# Mutations in a nanobody designed against a Flavobacteriales methyltransferase

The binder covers a surface where a helix lies beside the edge of a β-sheet, mixing nonpolar patches with charged side chains. The target is a type 11 methyltransferase from Flavobacteriales, possibly a single domain of it, and the binder is a 121-residue nanobody.

Target sequence: MTLSIEIFKTNIQQHKDAERIAQKLQSFFPDAAITFDLEDCDRILRIMTPNNDLNKVPELVKQNGFECEVLL

Starting nanobody: EVQLVESGGGLVQAGGFLRLSCELRGSTSSPYTEAWFRQAPGKEREFVAGMGVFTSYNEFVKGRFTISRDNAKSTVYLQMSSLKPEDTAIYFCARSRRIIVRFLPEEFDYWGRGTQVTVSS

Modelled complex:
């Protein structure tokens, strides 16, 4: 079993927006542990899951009107 | 400094009820996720109820406990009814600045000192 962890920088400012996106991400990745840290300067989205293609995460966030890129 | 202050614990008879309160003091931002955990002697801390993106309950307390929030008072409540001796434990409230989907103890940044709940037969 491989646990995949990805950390993304976003420009999400409001808790309500992060909630909405977290719900959409969870429907795409039902086995994931999803968190947002909006107090971080990079407004971090973290996703941790055993078996998912996380390349779709930035696309989904962008489709909902926000920036999202992998934080190296 | 952020501080969580629990209150409302005590000794009750089986079948009784209690309302636990958890007040957030010293916060400069609104912590997003709140939860209650409990720990009985010799056991690991276990999840009881949480309020975040979703409201969730441990199977052992569903239908008997209700979590709620009063944002104006910066307070989270745990209404406990139909109490059983196996509910005896120290109850801890926890908060995180993060938006959390799954209520794992390691995701919580702030913890209260706990309030004792004892349910007698």
């Amino acid at each position: 079993m491989t646990l995949s962890i990805e950390i993304f920088k976003t420009n999400i400012q409001q808790h309500k927006d992060a909630e909405r996106i977290a719900q959409k991400l969870q429907s795409f990745f039902p086995d994931a542990a999803i968190t947002f840290d909006l107090e971080d300067c990079d407004r971090i989205l973290r996703i941790m899951t055993p078996n998912n293609d996380l390349n779709k995460v930035p696309e989904l966030v962008k489709q909902n009107g926000f920036e999202c890129e992998v934080l190296l | 400094e952020v501080q969580l202050v629990e209150s409302g614990g005590g000794l009750v008879q089986a079948g009784g009820f209690l309302r636990l309160s958890c007040e957030l003091r010293g916060s400069t931002s609104s912590p997003y996720t709140e939860a209650w955990f409990r720990q009985a002697p010799g056991k690991e801390r276990e999840f009881v109820a949480g309020m975040g993106v979703f409201t969730s309950y441990n199977e052992f307390v569903k239908g008997r406990f209700t979590i709620s929030r009063d944002n104006a008072k910066s307070t989270v409540y745990l209404q406990m009814s139909s109490l059983k001796p196996e509910d005896t434990a120290i109850y801890f409230c926890a908060r995180s600045r993060r938006i959390i989907v799954r209520f794992l103890p390691e995701e919580f940044d702030y913890w209260g000192r706990g309030t004792q709940v004892t349910v007698s037969s």

Numbering is sequential along each chain. All structures are predicted, and effects on binding are computed from them rather than measured. Each variant is built on and compared with the baseline, the best design up to that point.

## 1. G52N

Binder G52, in CDR2, has no consistent contact with the target. For the G52N variant, predicted affinity declines. No reliable binding pose emerges, so contacts cannot explain the loss. The baseline keeps glycine.

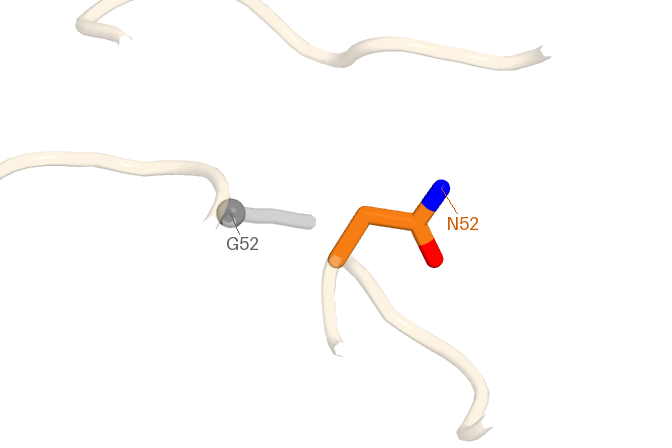
G52N, with the old residue gray and the new one orange; target residues, blue in these close-ups, are too distant to appear. Only one of the repeated predictions is pictured each time, with dashes for its possible hydrogen bonds; the text goes by what most predictions agree on, which may be fewer bonds.

## 2. I99K

Binder I99, in CDR3, rests against target H15, F36 and L38 and shares a backbone hydrogen bond with F36. One would expect the I99K variant to bind more weakly than the baseline. Its placement is uncertain, plausibly because a charge is poorly tolerated between helix and strand. Isoleucine stays.

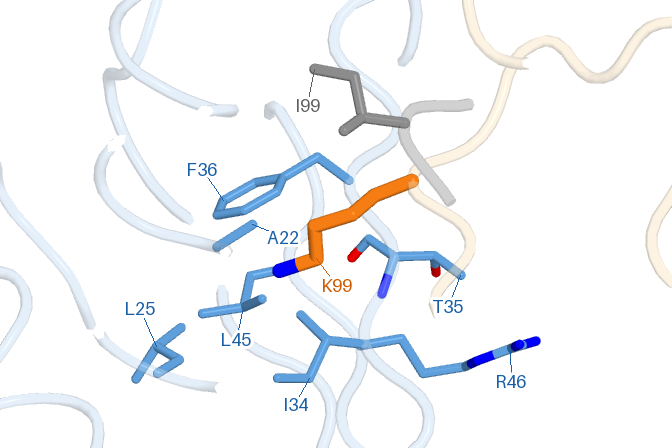
I99K overlaid on the baseline pose, with target A22, L25, I34, T35 and F36.

## 3. I99R

Arginine replaces the same isoleucine beside target H15, F36 and L38. With I99R, affinity will probably decrease. The model again finds no dependable pose, consistent with a long, charged side chain fitting this site badly. The mutation is dropped.

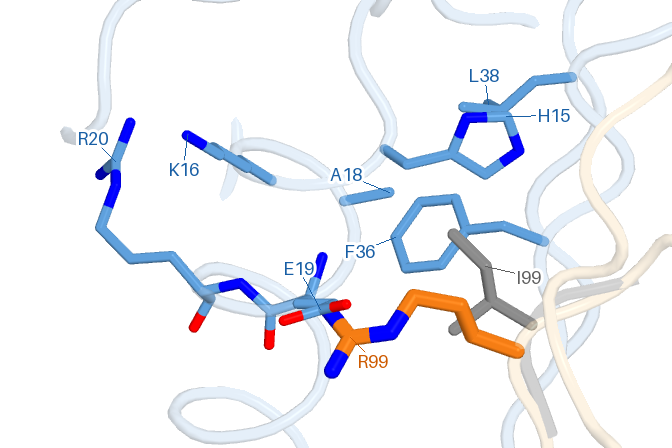
I99R overlaid on the baseline pose, with target H15, E19, F36 and L38.

## 4. I99F

Phenylalanine takes the place of binder I99 against target H15, F36 and L38. There is reason to expect that I99F makes binding weaker. This complex is also poorly defined. Hydrophobicity alone seems insufficient, and since all three replacements are larger than isoleucine, size and shape probably matter. The baseline is unchanged.

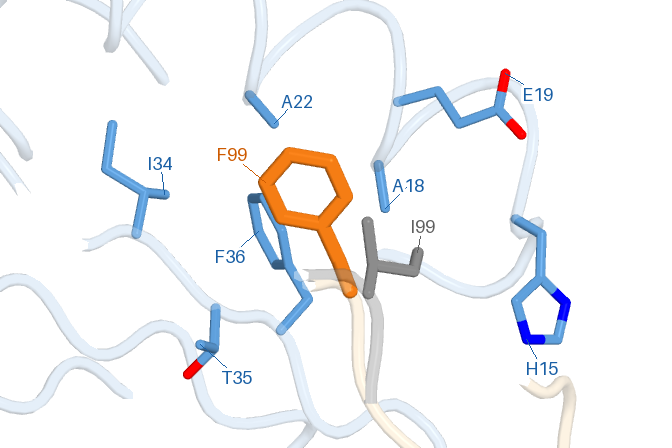
I99F overlaid on the baseline pose, with target H15, A18, E19 and F36.

## 5. P31T

Binder P31, in CDR1, makes no lasting contact with the target. Predicted binding after P31T improves. Threonine makes no such contact either, so any benefit is presumably indirect, perhaps through a less constrained loop backbone. T31 enters the baseline.

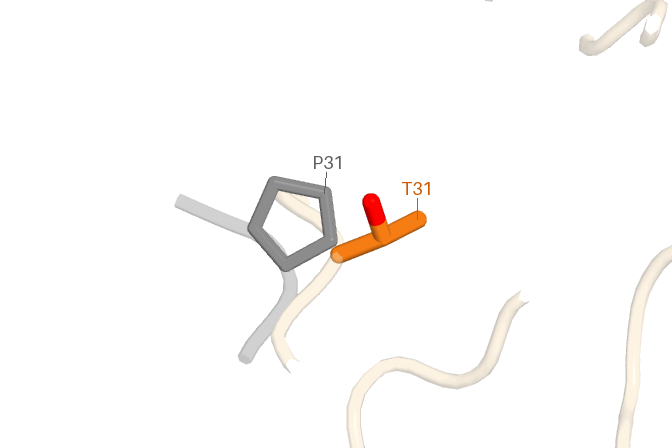
P31T, with no target residue near enough to be drawn.

## 6. R102P

Binder R102, in CDR3, hydrogen-bonds to the backbone of target D31. For the R102P variant, modelled affinity improves. Proline lies against target A33, and binder E107 gains contact with T35. Binder S30 loses its hydrogen bond to E39, while R97 and R98 lose packing against D37 and T35, respectively. Proline may hold the loop in a shape that suits the strand edge. P102 is carried forward.

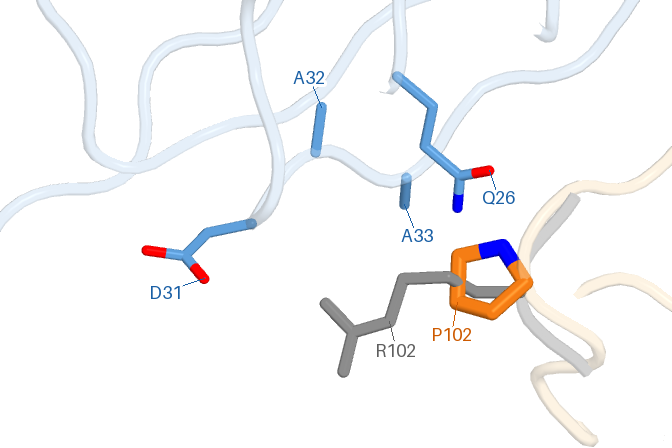
R102P with target Q26, D31, A32 and A33.

## 7. R98S and E107L

In CDR3, binder R98 touches target F36 and D37, while E107 touches T35 and forms a salt bridge with R46. One would expect the R98S/E107L variant to bind more weakly. Serine reaches only D37, and leucine keeps the T35 contact without the salt bridge. Either loss could be responsible, and neither mutation is kept.

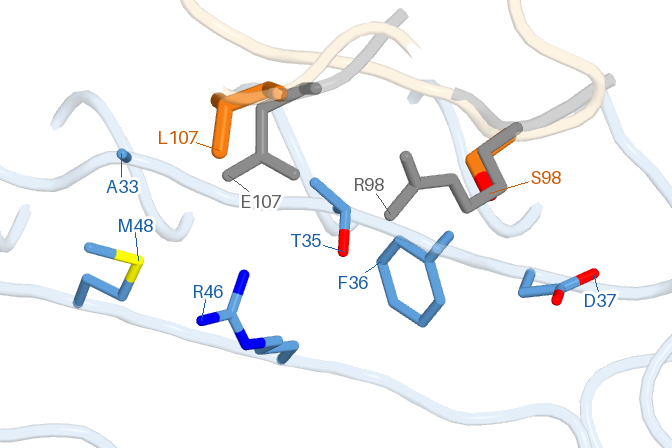
R98S and E107L with target T35, F36, D37 and R46.

## 8. I99K

In the baseline carrying T31 and P102, binder I99 contacts target H15, A18 and F36 and retains its backbone bond to F36. With I99K, affinity will probably decrease sharply. Once more there is no trustworthy pose, suggesting that lysine suits this site poorly in either background. I99 remains.

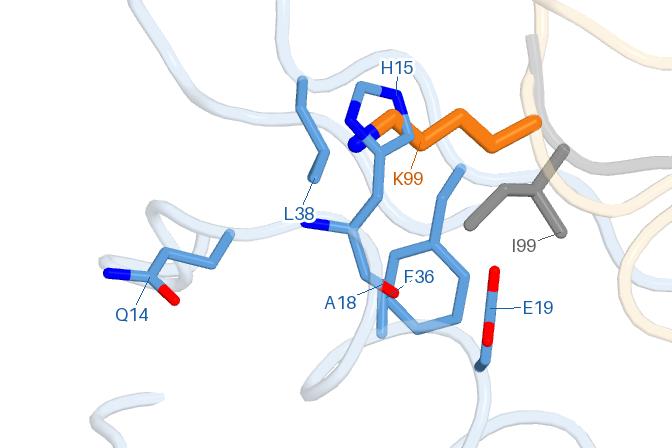
I99K overlaid on the baseline pose, with target H15, A18, E19 and F36.

## 9. V101D

Binder V101, in CDR3, sits against target Q26 and pairs its backbone with that of I34. There is reason to expect that V101D makes binding much weaker. The variant cannot be placed reliably. Aspartate is costly to shield from water and favors strand conformations less than valine, so it may disrupt the pairing. Valine stays.

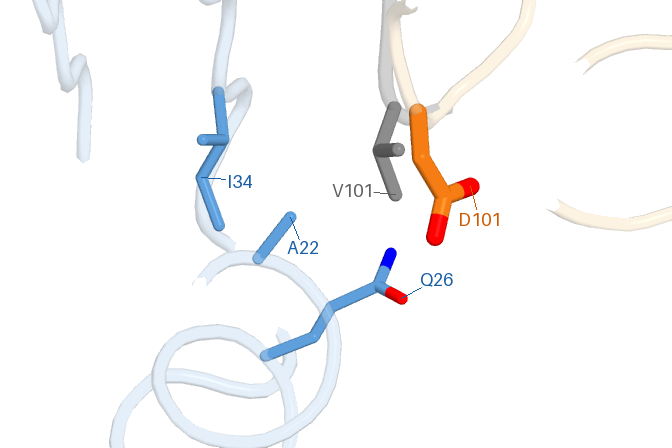
V101D overlaid on the baseline pose, with target A22, Q26 and I34.

## 10. R97D

Binder R97, in CDR3, forms salt bridges with target D37 and E39 and also lies against E39. Predicted binding after R97D deteriorates greatly. Aspartate holds no stable contact with the target. Reversing the charge removes both salt bridges and probably adds repulsion from this acidic patch. Arginine is retained.

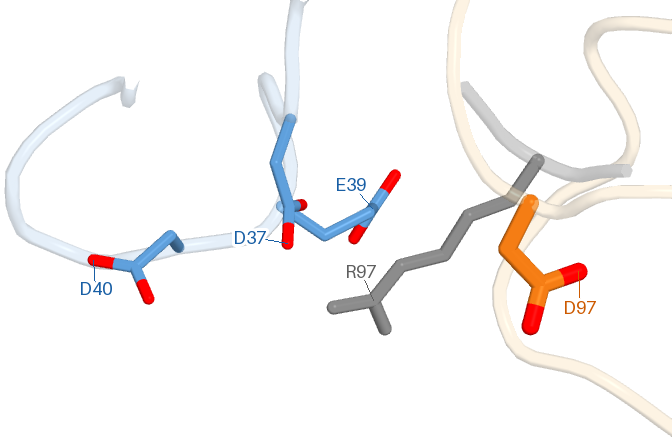
R97D with target D37, E39 and D40.

## 11. I100V

Binder I100, in CDR3, only grazes target I34 and T35. For the I100V variant, predicted affinity declines. Valine grazes the same residues, while binder S30 regains its hydrogen bond to E39 and R98 its contact with T35. These contacts do not account for the decline. The baseline keeps I100.

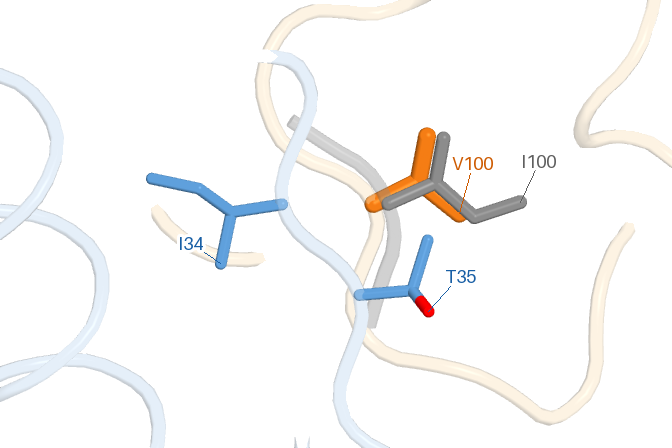
I100V with target I34 and T35.

## 12. G52N

Binder G52 still has no consistent target contact in the baseline carrying T31 and P102. One would expect this G52N variant to bind more tightly. Asparagine touches target E19 and hydrogen-bonds to it, while binder Y32 gives up both interactions with that residue. Binder V53 trades its packing against E19 for a backbone hydrogen bond to it, and gains contacts with H15 and K16.

The neutral amide probably helps seat CDR2 on the helix. The contrast with variant 1 suggests that this depends on T31, P102 or both. N52 joins the baseline.

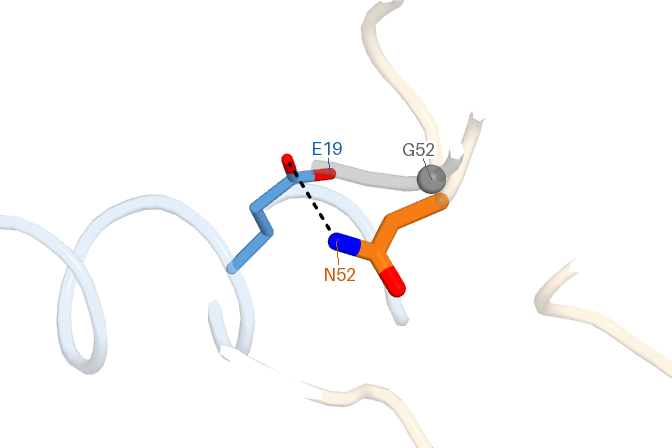
G52N with target E19.

## 13. N52D and V101F

Binder N52 touches and hydrogen-bonds to target E19, while V101 contacts A22 and Q26 and pairs with the I34 backbone. With N52D and V101F together, affinity will probably decrease sharply. Aspartate loses the hydrogen bond and sets a negative charge against E19. Phenylalanine keeps valine's contacts and adds Q23.

Elsewhere, binder V53 gains packing against E19 but leaves K16, F54 loses its backbone bond to E19, and I99 loses A18. Repulsion and crowding are both plausible causes, and this variant cannot separate them. Both mutations are dropped.

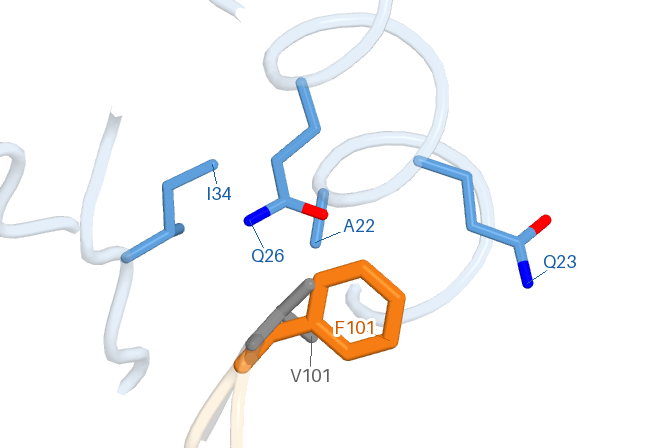
V101F with target A22, Q23, Q26 and I34.

## 14. L104R

Binder L104, in CDR3, lies against target A33. There is reason to expect that L104R makes binding neither appreciably stronger nor weaker. Arginine keeps the contact, perhaps because its aliphatic stem can stand in for leucine. The baseline retains L104.

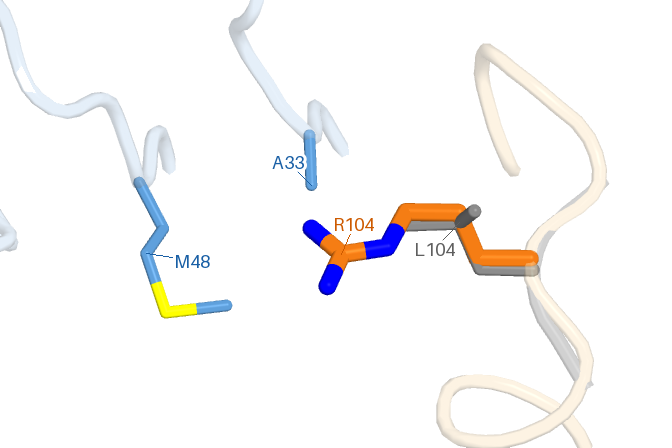
L104R with target A33 and M48.

## 15. E107A

Binder E107 touches target T35 and forms a salt bridge with R46. Predicted binding after E107A deteriorates. Alanine maintains neither interaction, and that loss apparently outweighs any relief from binder R98 no longer lying near the like-charged R46. Together with variant 7, this points to a useful role for glutamate, which stays.

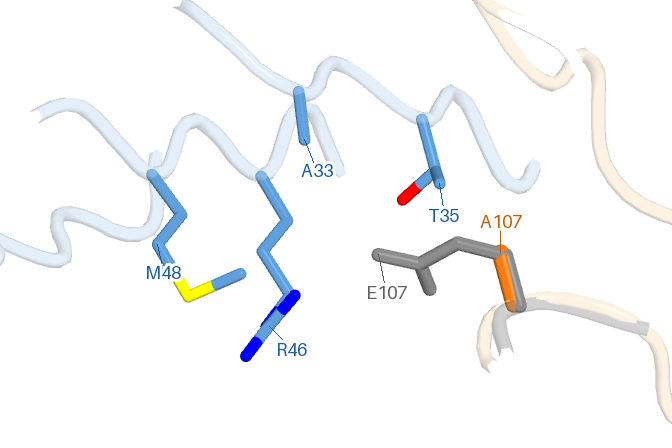
E107A with target A33, T35, R46 and M48.

## 16. R98M and L104R

Binder R98 lies along target T35, F36 and D37, with its positive charge close to R46, while L104 touches A33. For the R98M/L104R variant, modelled affinity improves. Methionine keeps all three strand contacts without the charge. R104 still touches A33, although it now sits near R46 itself.

L104R alone makes little difference on the same baseline, so R98M probably supplies the gain, by easing repulsion while preserving the reach that serine lacks. Both mutations are carried forward.

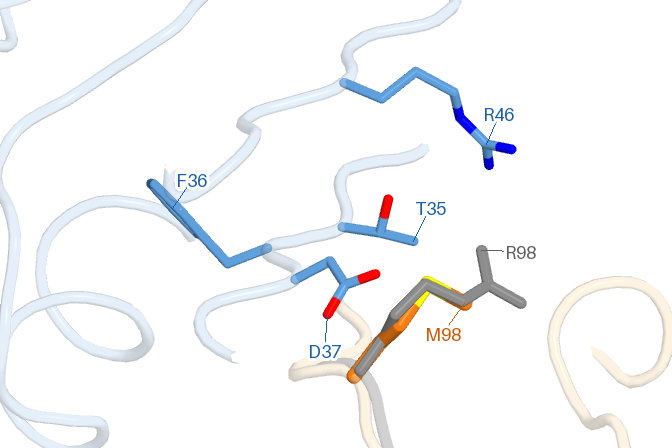
R98M with target T35, F36, D37 and R46.

## 17. F54Y

Binder F54, in CDR2, rests against target E19 and R20 and hydrogen-bonds to E19 through its backbone. One would expect the F54Y variant to bind about as tightly as the baseline. Tyrosine keeps both E19 interactions but loses R20, and its hydroxyl brings no evident benefit. F54 remains.

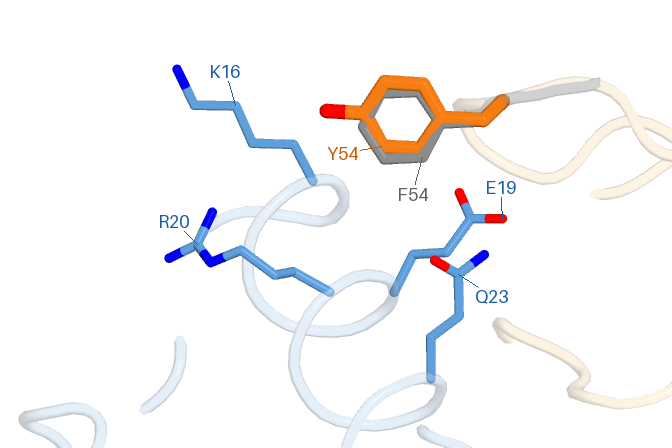
F54Y with target K16, E19, R20 and Q23.

## The final design and what the target favors

The best design is variant 16, carrying P31T, G52N, R98M, R102P and L104R. It is predicted to bind far better than the starting nanobody, with a confidently modelled interface.

Final nanobody: EVQLVESGGGLVQAGGFLRLSCELRGSTSSTYTEAWFRQAPGKEREFVAGMNVFTSYNEFVKGRFTISRDNAKSTVYLQMSSLKPEDTAIYFCARSRMIIVPFRPEEFDYWGRGTQVTVSS

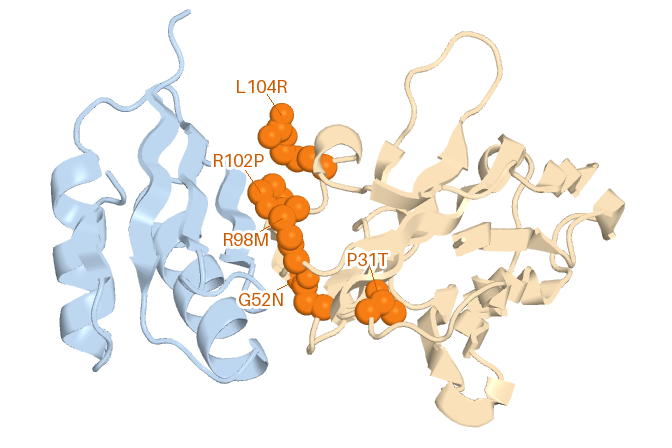
The final complex, with the target pale blue, the binder pale orange and the side chains that differ from the start shown as orange spheres.

The predictions favor a CDR3 that pairs with the target's strand edge, through backbone bonds from binder I99 to F36 and from V101 to I34. Both positions do best with compact, branched, nonpolar side chains. Binder position 98 appears to suit a long, uncharged residue lying along target T35 to D37. Opposite charges flank this core, with a positive residue favored at binder 97, facing target D37 and E39, and a negative one at 107, facing R46.

On the helix, the models favor asparagine at binder 52, which bonds to target E19 along with the backbones of V53 and F54, though its benefit appears only once T31 and P102 are present. Position 54 accepts phenylalanine or tyrosine, and 104 accepts leucine or arginine.

The predictions argue against larger or charged residues at binder 99, aspartate at 97 or 101, shortening I100 to valine, removing the glutamate at 107, and combining aspartate at 52 with phenylalanine at 101.